# Mutating a minibinder against a Pseudomonas DUF1493 domain-containing protein

Target sequence: MKLATDLPDTPALRELLQLLHEEIGLPEHKTVSLKTSINLDLGCNGRDAQQLMEALEERFGLTLEDYDAYRYFQPAGHDPHLKRSAKGRESKVPLTIGMLYAAIVAQHWDTDSLEA

Starting minibinder, 94 residues: MSAKARELRRLMDRLLELLANLETPPEEAREAFERVAEAILRLVGDEYYVEKAEKIYQSIVNAESELERRISYEALAGNFRKALRALEKKLARQ

In silico complex, binder last:
Amino acid sequence: MKLATDLPDTPALRELLQLLHEEIGLPEHKTVSLKTSINLDLGCNGRDAQQLMEALEERFGLTLEDYDAYRYFQPAGHDPHLKRSAKGRESKVPLTIGMLYAAIVAQHWDTDSLEA
Amino acid sequence: MSAKARELRRLMDRLLELLANLETPPEEAREAFERVAEAILRLVGDEYYVEKAEKIYQSIVNAESELERRISYEALAGNFRKALRALEKKLARQ
């Protein structure tokens, strides 16, 4: 993987990058920055997304009270019969590394603040 | 820790030791990685961990900076801890 030169050099961001690589596998040929979206740019979904969010809670003590997985990811184990007439690709909100980092610093998930 | 988990951990620790040494011949590290991958498939039975480990392994050997290599190395160790937990859960059901 390539890391953007303007990334903050903090222990928390380094640990976040380690976790992201561990859970979804960061690409070798793409520069990773705070603006990189894990769902849209890196394709994180399904099992990867579930495991990542669980690990965020566990490793950082992040409270996910306001977190809505459907907003960003296709939930694992979703019943396919509930989506019989999916006429449009569901447009997911970008979930950036910067948003994850901000949530870790805040120690809780606030969707409106993170997406502002 | 069970005997199977100790066997898997020993293979994982050996690979991590080889990767920590920058002078390790690439073929020696690759052979050690393949032994870990085979052990994960045989003991854990979940390709998910092997698929992640392969991507992370490639990031270690292709790293262009010390920081990138360190992050990738620690990510591999993390994936291995998860695979060991999965093995222990599997054995507890038997």

The site on the Pseudomonas DUF1493 domain-containing protein combined an N-terminal loop (M1 to L3), a helical stretch from R14 to I24, the loop residue E28, and a further helical patch around R47, D48 and Q51. The binder faced it mainly with helices 3 and 4. All structures and binding effects described here were computed rather than measured, and the predictions may be mistaken.

Each trial mutated the template, meaning the best design up to that point, and was compared with it. Residues belong to the binder unless identified as the target's.

## Trial 1: G78D and K82E

In helix 4, G78 grazed target E22, while K82 lay against target E23 and formed a salt bridge with it. The double mutant was predicted to bind far worse. No reliable pose emerged. Both mutations brought negative charge toward target glutamates, so repulsion was plausible, although their effects could not be separated.

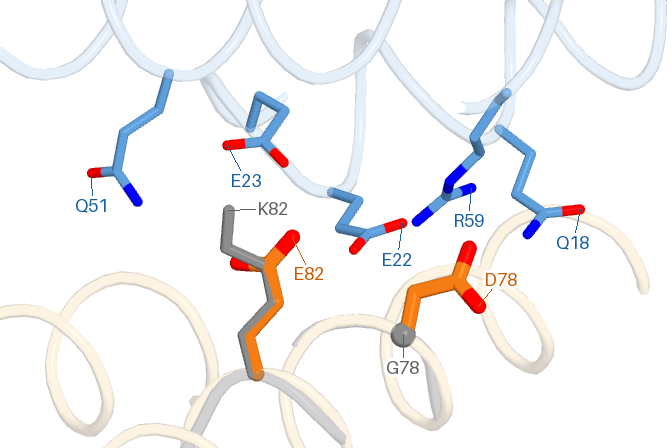
G78D and K82E overlaid on the template's pose near target E22, E23 and R59, with old side chains gray, new ones orange and target residues blue. These views use one predicted model apiece and draw its polar contacts as dashes; some don't hold up in repeat predictions, and the text doesn't count them.

## Trial 2: G78H

G78, at the edge of target E22, was next replaced alone. This mutation was predicted to be strongly deleterious. The model could not place the binder with confidence, perhaps because glycine allowed a close approach that a side chain obstructed.

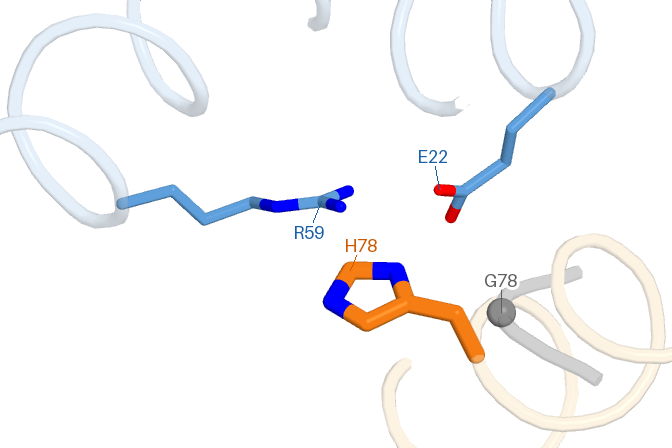
G78H with target E22 and R59.

## Trial 3: E64S and N79T

The loop residue E64 rested on target K2 and paired with its charge, and N79 in helix 4 brushed target E22. The variant ranked lower. S64 made no persistent contact, while T79 remained marginal. Around target E28, S59 gained a hydrogen bond and N62 lost its packing. The missing salt bridge was a likely cost, though it was not tested alone.

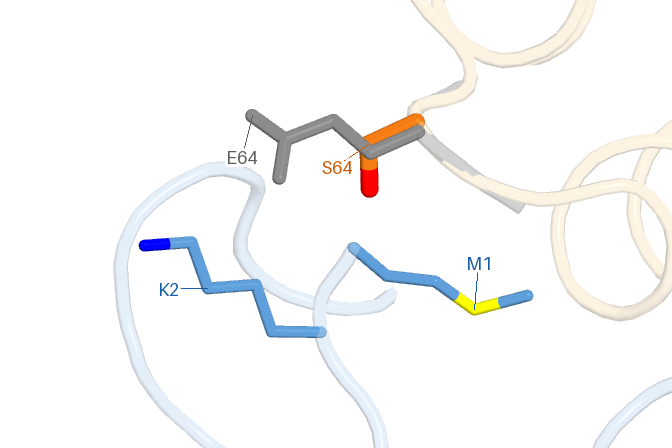
E64S beside target M1 and K2.

## Trial 4: K52H and K82Q

K52 in helix 3 lay across target E23 and I24 and formed a salt bridge with target D48, while K82 paired with target E23. With both replaced, the design was much less likely to bind, by the model. Its position on the target was unresolved. Removing two positive charges from an acidic surface probably mattered, in unknown proportions.

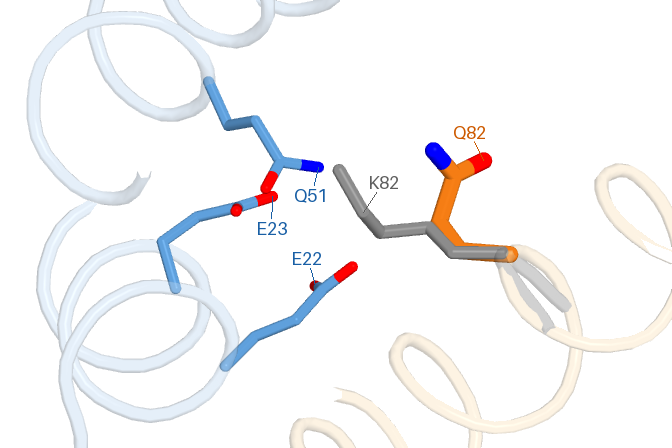
K82Q overlaid on the template's pose near target E22, E23 and Q51.

## Trial 5: K82M

This trial changed only K82, the salt-bridge partner of target E23. The mutant was expected to be a far weaker binder. It gave no dependable pose. Methionine keeps much of lysine's length and flexibility, which suggested that the charged tip was the important feature.

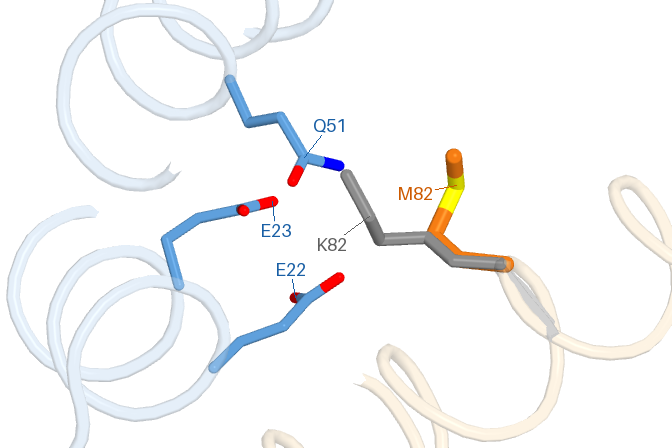
K82M overlaid on the template's pose near target E22, E23 and Q51.

## Trial 6: E68L

E68 in helix 4 sat against target K2 and L3 and hydrogen-bonded to the backbone of the latter. Leucine here was predicted to bind worse. It touched target M1 and L3 but could not supply the hydrogen bond. Also lost were the E64 salt bridge to target K2, I56 packing on target H21, and N62 packing on target E28. The glutamate may therefore have helped align the wider interface.

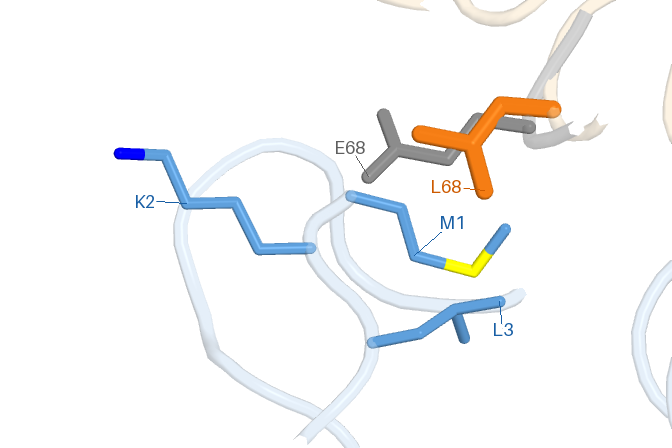
E68L beside target M1, K2 and L3.

## Trial 7: S59A and E68D

S59 in helix 3 touched and hydrogen-bonded to target H21, and E68 held the backbone of target L3. The pair of mutations ranked far lower. No trustworthy complex was obtained. Alanine lacks the hydroxyl and aspartate has a shorter reach, so either change could have broken a hydrogen bond.

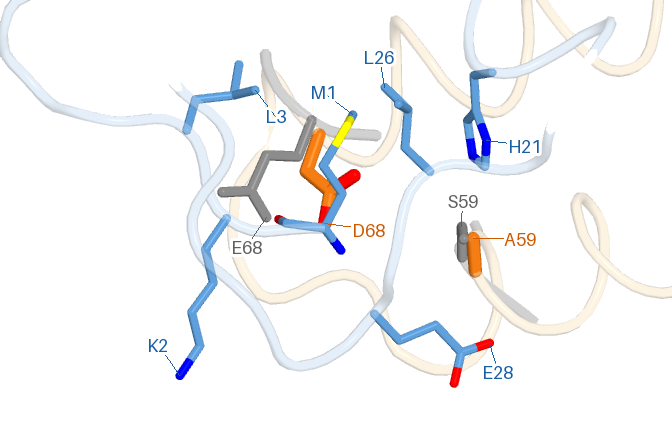
S59A and E68D with target K2, L3, H21 and E28.

## Trial 8: L67E and R85E

In helix 4, L67 nestled against target L3 and R14, whereas R85 only skimmed target E58. The model rated this variant much less likely to bind. Its placement was uncertain. Added negative charge may have suited the largely acidic site poorly, but neither mutation could be singled out.

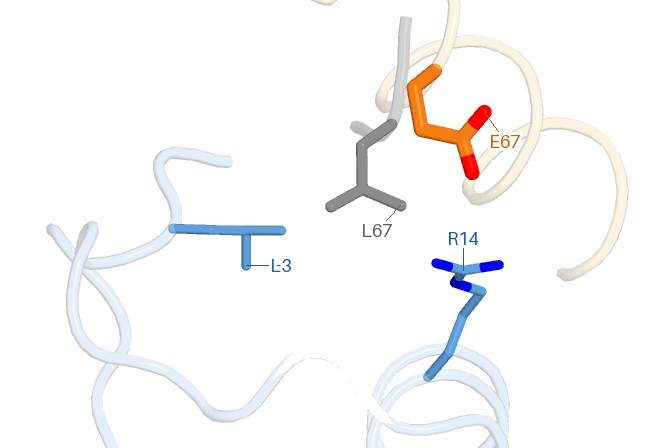
L67E overlaid on the template's pose near target L3 and R14.

## Trial 9: M12Q and L67K

M12 in helix 1 had no regular contact with the target, while L67 touched target L3 and R14. Together the mutations were predicted to be beneficial, and both entered the template. Q12 stayed out of the interface, and K67 kept the contact with target L3 but not target R14. Lysine can pack through its hydrocarbon stem while offering charge to nearby acids such as target D9. That might have helped, although a contribution from M12Q could not be excluded.

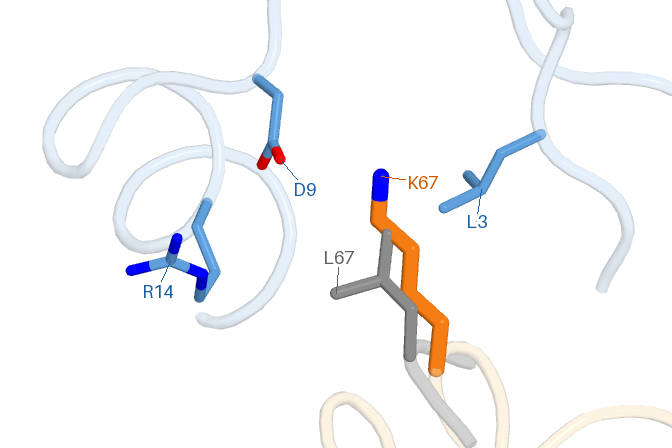
L67K with target L3, D9 and R14.

## Trial 10: N62L and G78A

N62 in helix 3 lay against target E28 and donated a hydrogen bond to it, and G78 bordered target E22. A much weaker binder was predicted. The model settled on no convincing arrangement. Leucine removed a polar partner for the glutamate, and even alanine may have crowded position 78, consistent with the earlier replacements there.

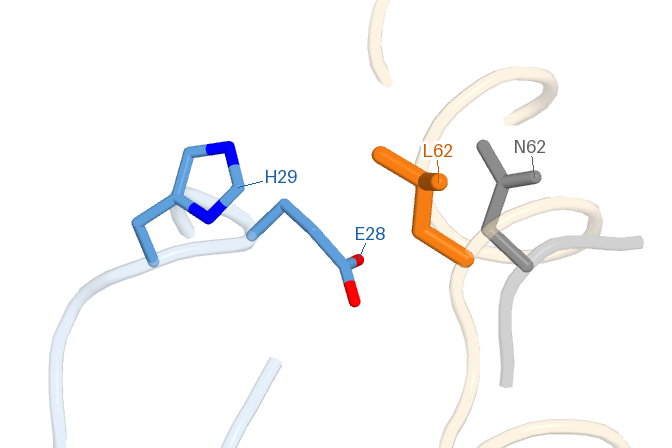
N62L beside target E28 and H29.

## Trial 11: Y48W

Y48 in helix 3 covered target R47 and Q51 and hydrogen-bonded to target D48. On this template, tryptophan was predicted to be strongly deleterious. With no reliable pose to inspect, the contacts offered no explanation.

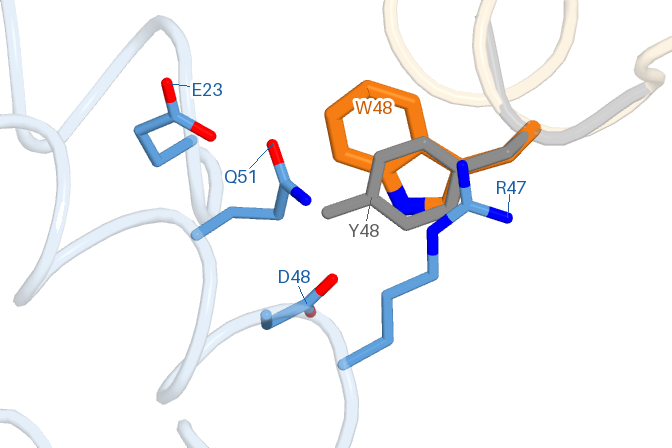
Y48W overlaid on the template's pose near target E23, R47, D48 and Q51.

## Trial 12: Q58V

Q58 in helix 3 made no lasting contact with the target. The valine variant was expected to be a stronger binder and became the template. V58 packed against target E28, whose hydrogen bond with N62 gave way to one with S59. The compact nonpolar side chain probably supported the glutamate's stem. The S59 bond alone seemed an insufficient explanation, since it had also appeared in trial 3.

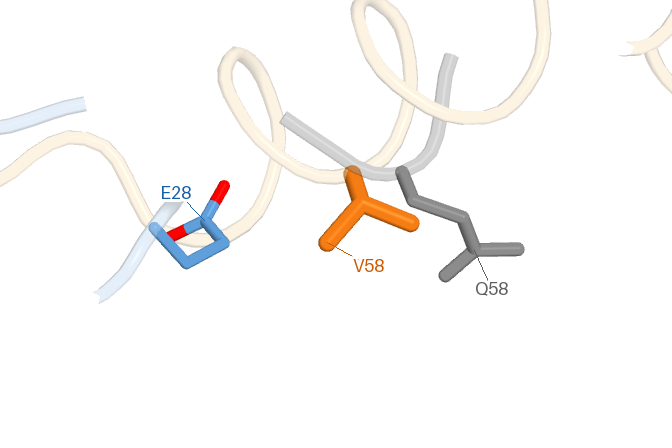
Q58V beside target E28.

## Trial 13: K82F

In the current template, K82 formed a salt bridge with target E23 and a hydrogen bond with target Q51. Phenylalanine ranked far lower. The complex could not be modelled with confidence. An aromatic ring can make neither of those bonds, which again pointed to a need for lysine's charged end.

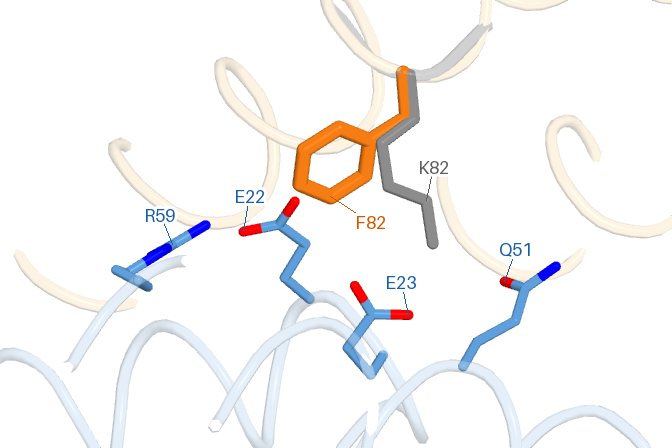
K82F overlaid on the template's pose near target E22, E23, Q51 and R59.

## Trial 14: Y48H and K82V

Y48 rested on target R47 and Q51, with hydrogen bonds to target D48 and Q51, and K82 engaged target E23 and Q51. This combination was predicted to bind much worse. It had no well-defined pose. Given the earlier results at position 82, losing the lysine could have been enough, leaving the effect of the smaller histidine ring unknown.

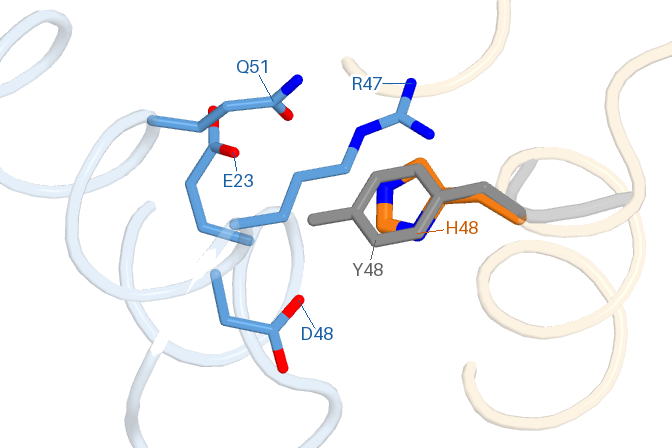
Y48H overlaid on the template's pose near target E23, R47, D48 and Q51.

## Trial 15: Y48A and S59I

Y48 contacted target R47, D48 and Q51, while S59 hydrogen-bonded to target H21 and E28. By the model, the double mutant was far less likely to bind. No credible pose was found. Alanine removed a broad packing surface and isoleucine put nonpolar bulk in place of a hydroxyl, so either could have been responsible.

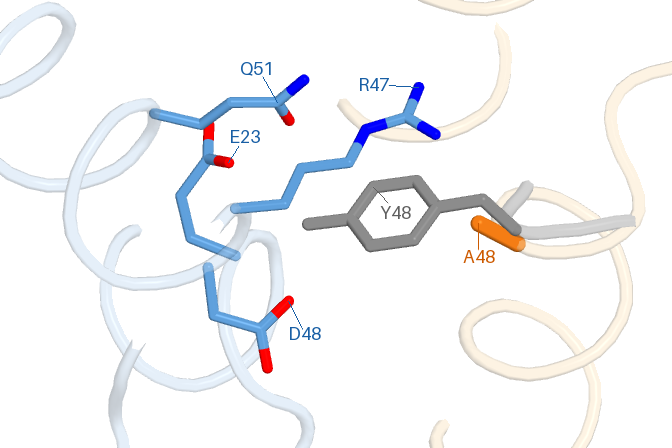
Y48A overlaid on the template's pose near target E23, R47, D48 and Q51.

## Trial 16: I60V

I60 in helix 3 had no consistent target contact. Shortening it to valine was predicted to be deleterious. V60 likewise stayed clear of the target, so interface contacts did not account for the result. Packing within the binder may have suffered.

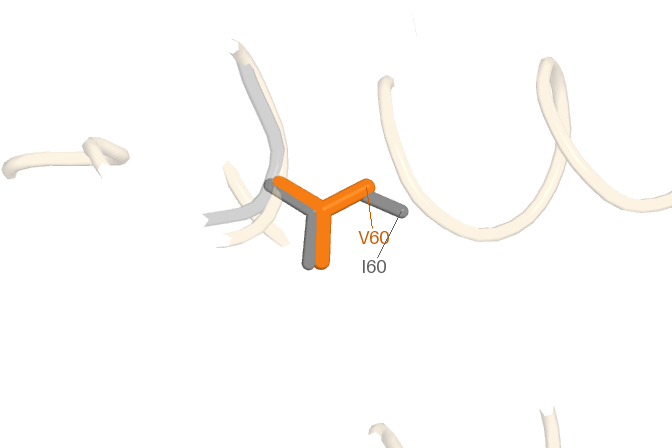
I60V, with no target residue near enough to be drawn.

## Trial 17: Y48W and R93A

Y48 again sat on target R47 and Q51, hydrogen-bonding to target D48 and Q51, while R93 at the end of helix 4 had no stable target contact. The variant was predicted to bind better, and both mutations were carried forward.

W48 kept the packing and the bond to target D48, lost the bond to target Q51, and reached target E23. A93 remained uninvolved. K82 gained a salt bridge with target E22 but approached the like charge of target R59, and A75 lost its packing on target E22. The broader ring may have helped, yet Y48W had ranked far lower in trial 11. The difference could have come from Q58V, R93A or variability in the prediction.

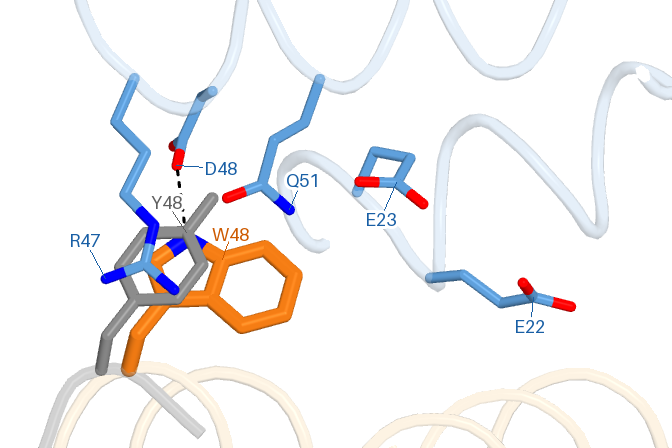
Y48W with target E22, E23, R47, D48 and Q51.

## Trial 18: I56L and N62Q

In helix 3, I56 leaned on target H21, and N62 now only grazed target E28. The resulting design ranked far lower. L56 touched target H21 and E22, Q62 remained peripheral, and K52 gained a hydrogen bond to the backbone of target E23. However, packing was lost between W48 and target E23, K52 and target I24, and V58 and target E28. Either mutation may have shifted the seating of the helix.

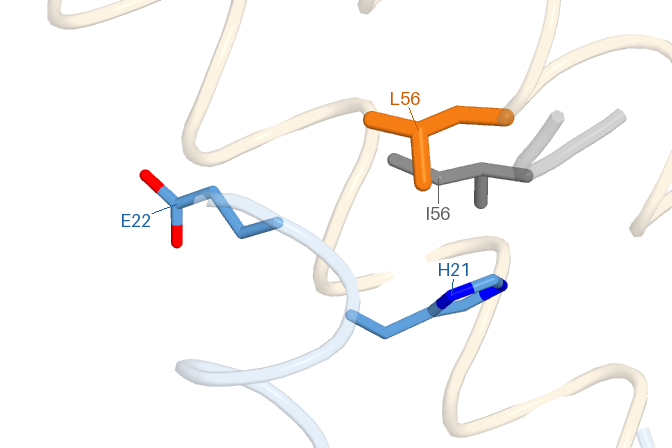
I56L beside target H21 and E22.

## What the predictions favor for this target

The best design came from trial 17 and carried M12Q, Y48W, Q58V, L67K and R93A. It ranked far higher than the start, and its predicted interface was confident.

Final sequence: MSAKARELRRLQDRLLELLANLETPPEEAREAFERVAEAILRLVGDEWYVEKAEKIYVSIVNAESEKERRISYEALAGNFRKALRALEKKLAAQ

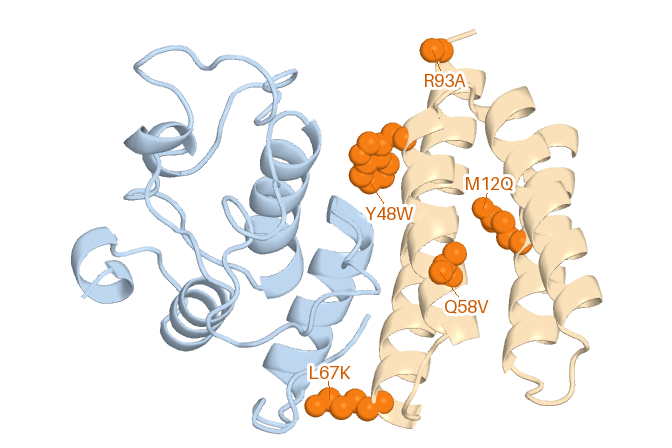
The final complex, with the target pale blue, the binder pale orange and side chains that differ from the start as orange spheres.

The predictions favor positive charge facing the target's acids. The clearest case is K82, which paired with target E22 and E23 in the final model. K52 and K67 paired with target D48 and D9, although neither was mutated alone. Acidic residues have specific places: E68 at the backbone of target L3, E64 beside target K2, and the untested D46 beside target R47.

The favored packing uses a large aromatic at 48 over target R47 and Q51, with tryptophan's advantage depending on context, and valine at 58 against target E28. The small hydroxyl of S59 links target H21 and E28. I56 and the untested A75 cover target H21, while I71, also untested, lies on target M1, L17 and Q18.

The predictions argue against neutral or acidic replacements at 82, adding a side chain at 78, trading the polar bonds at 59 and 68 for nonpolar contact, and shortening I60, even though it lies outside the interface.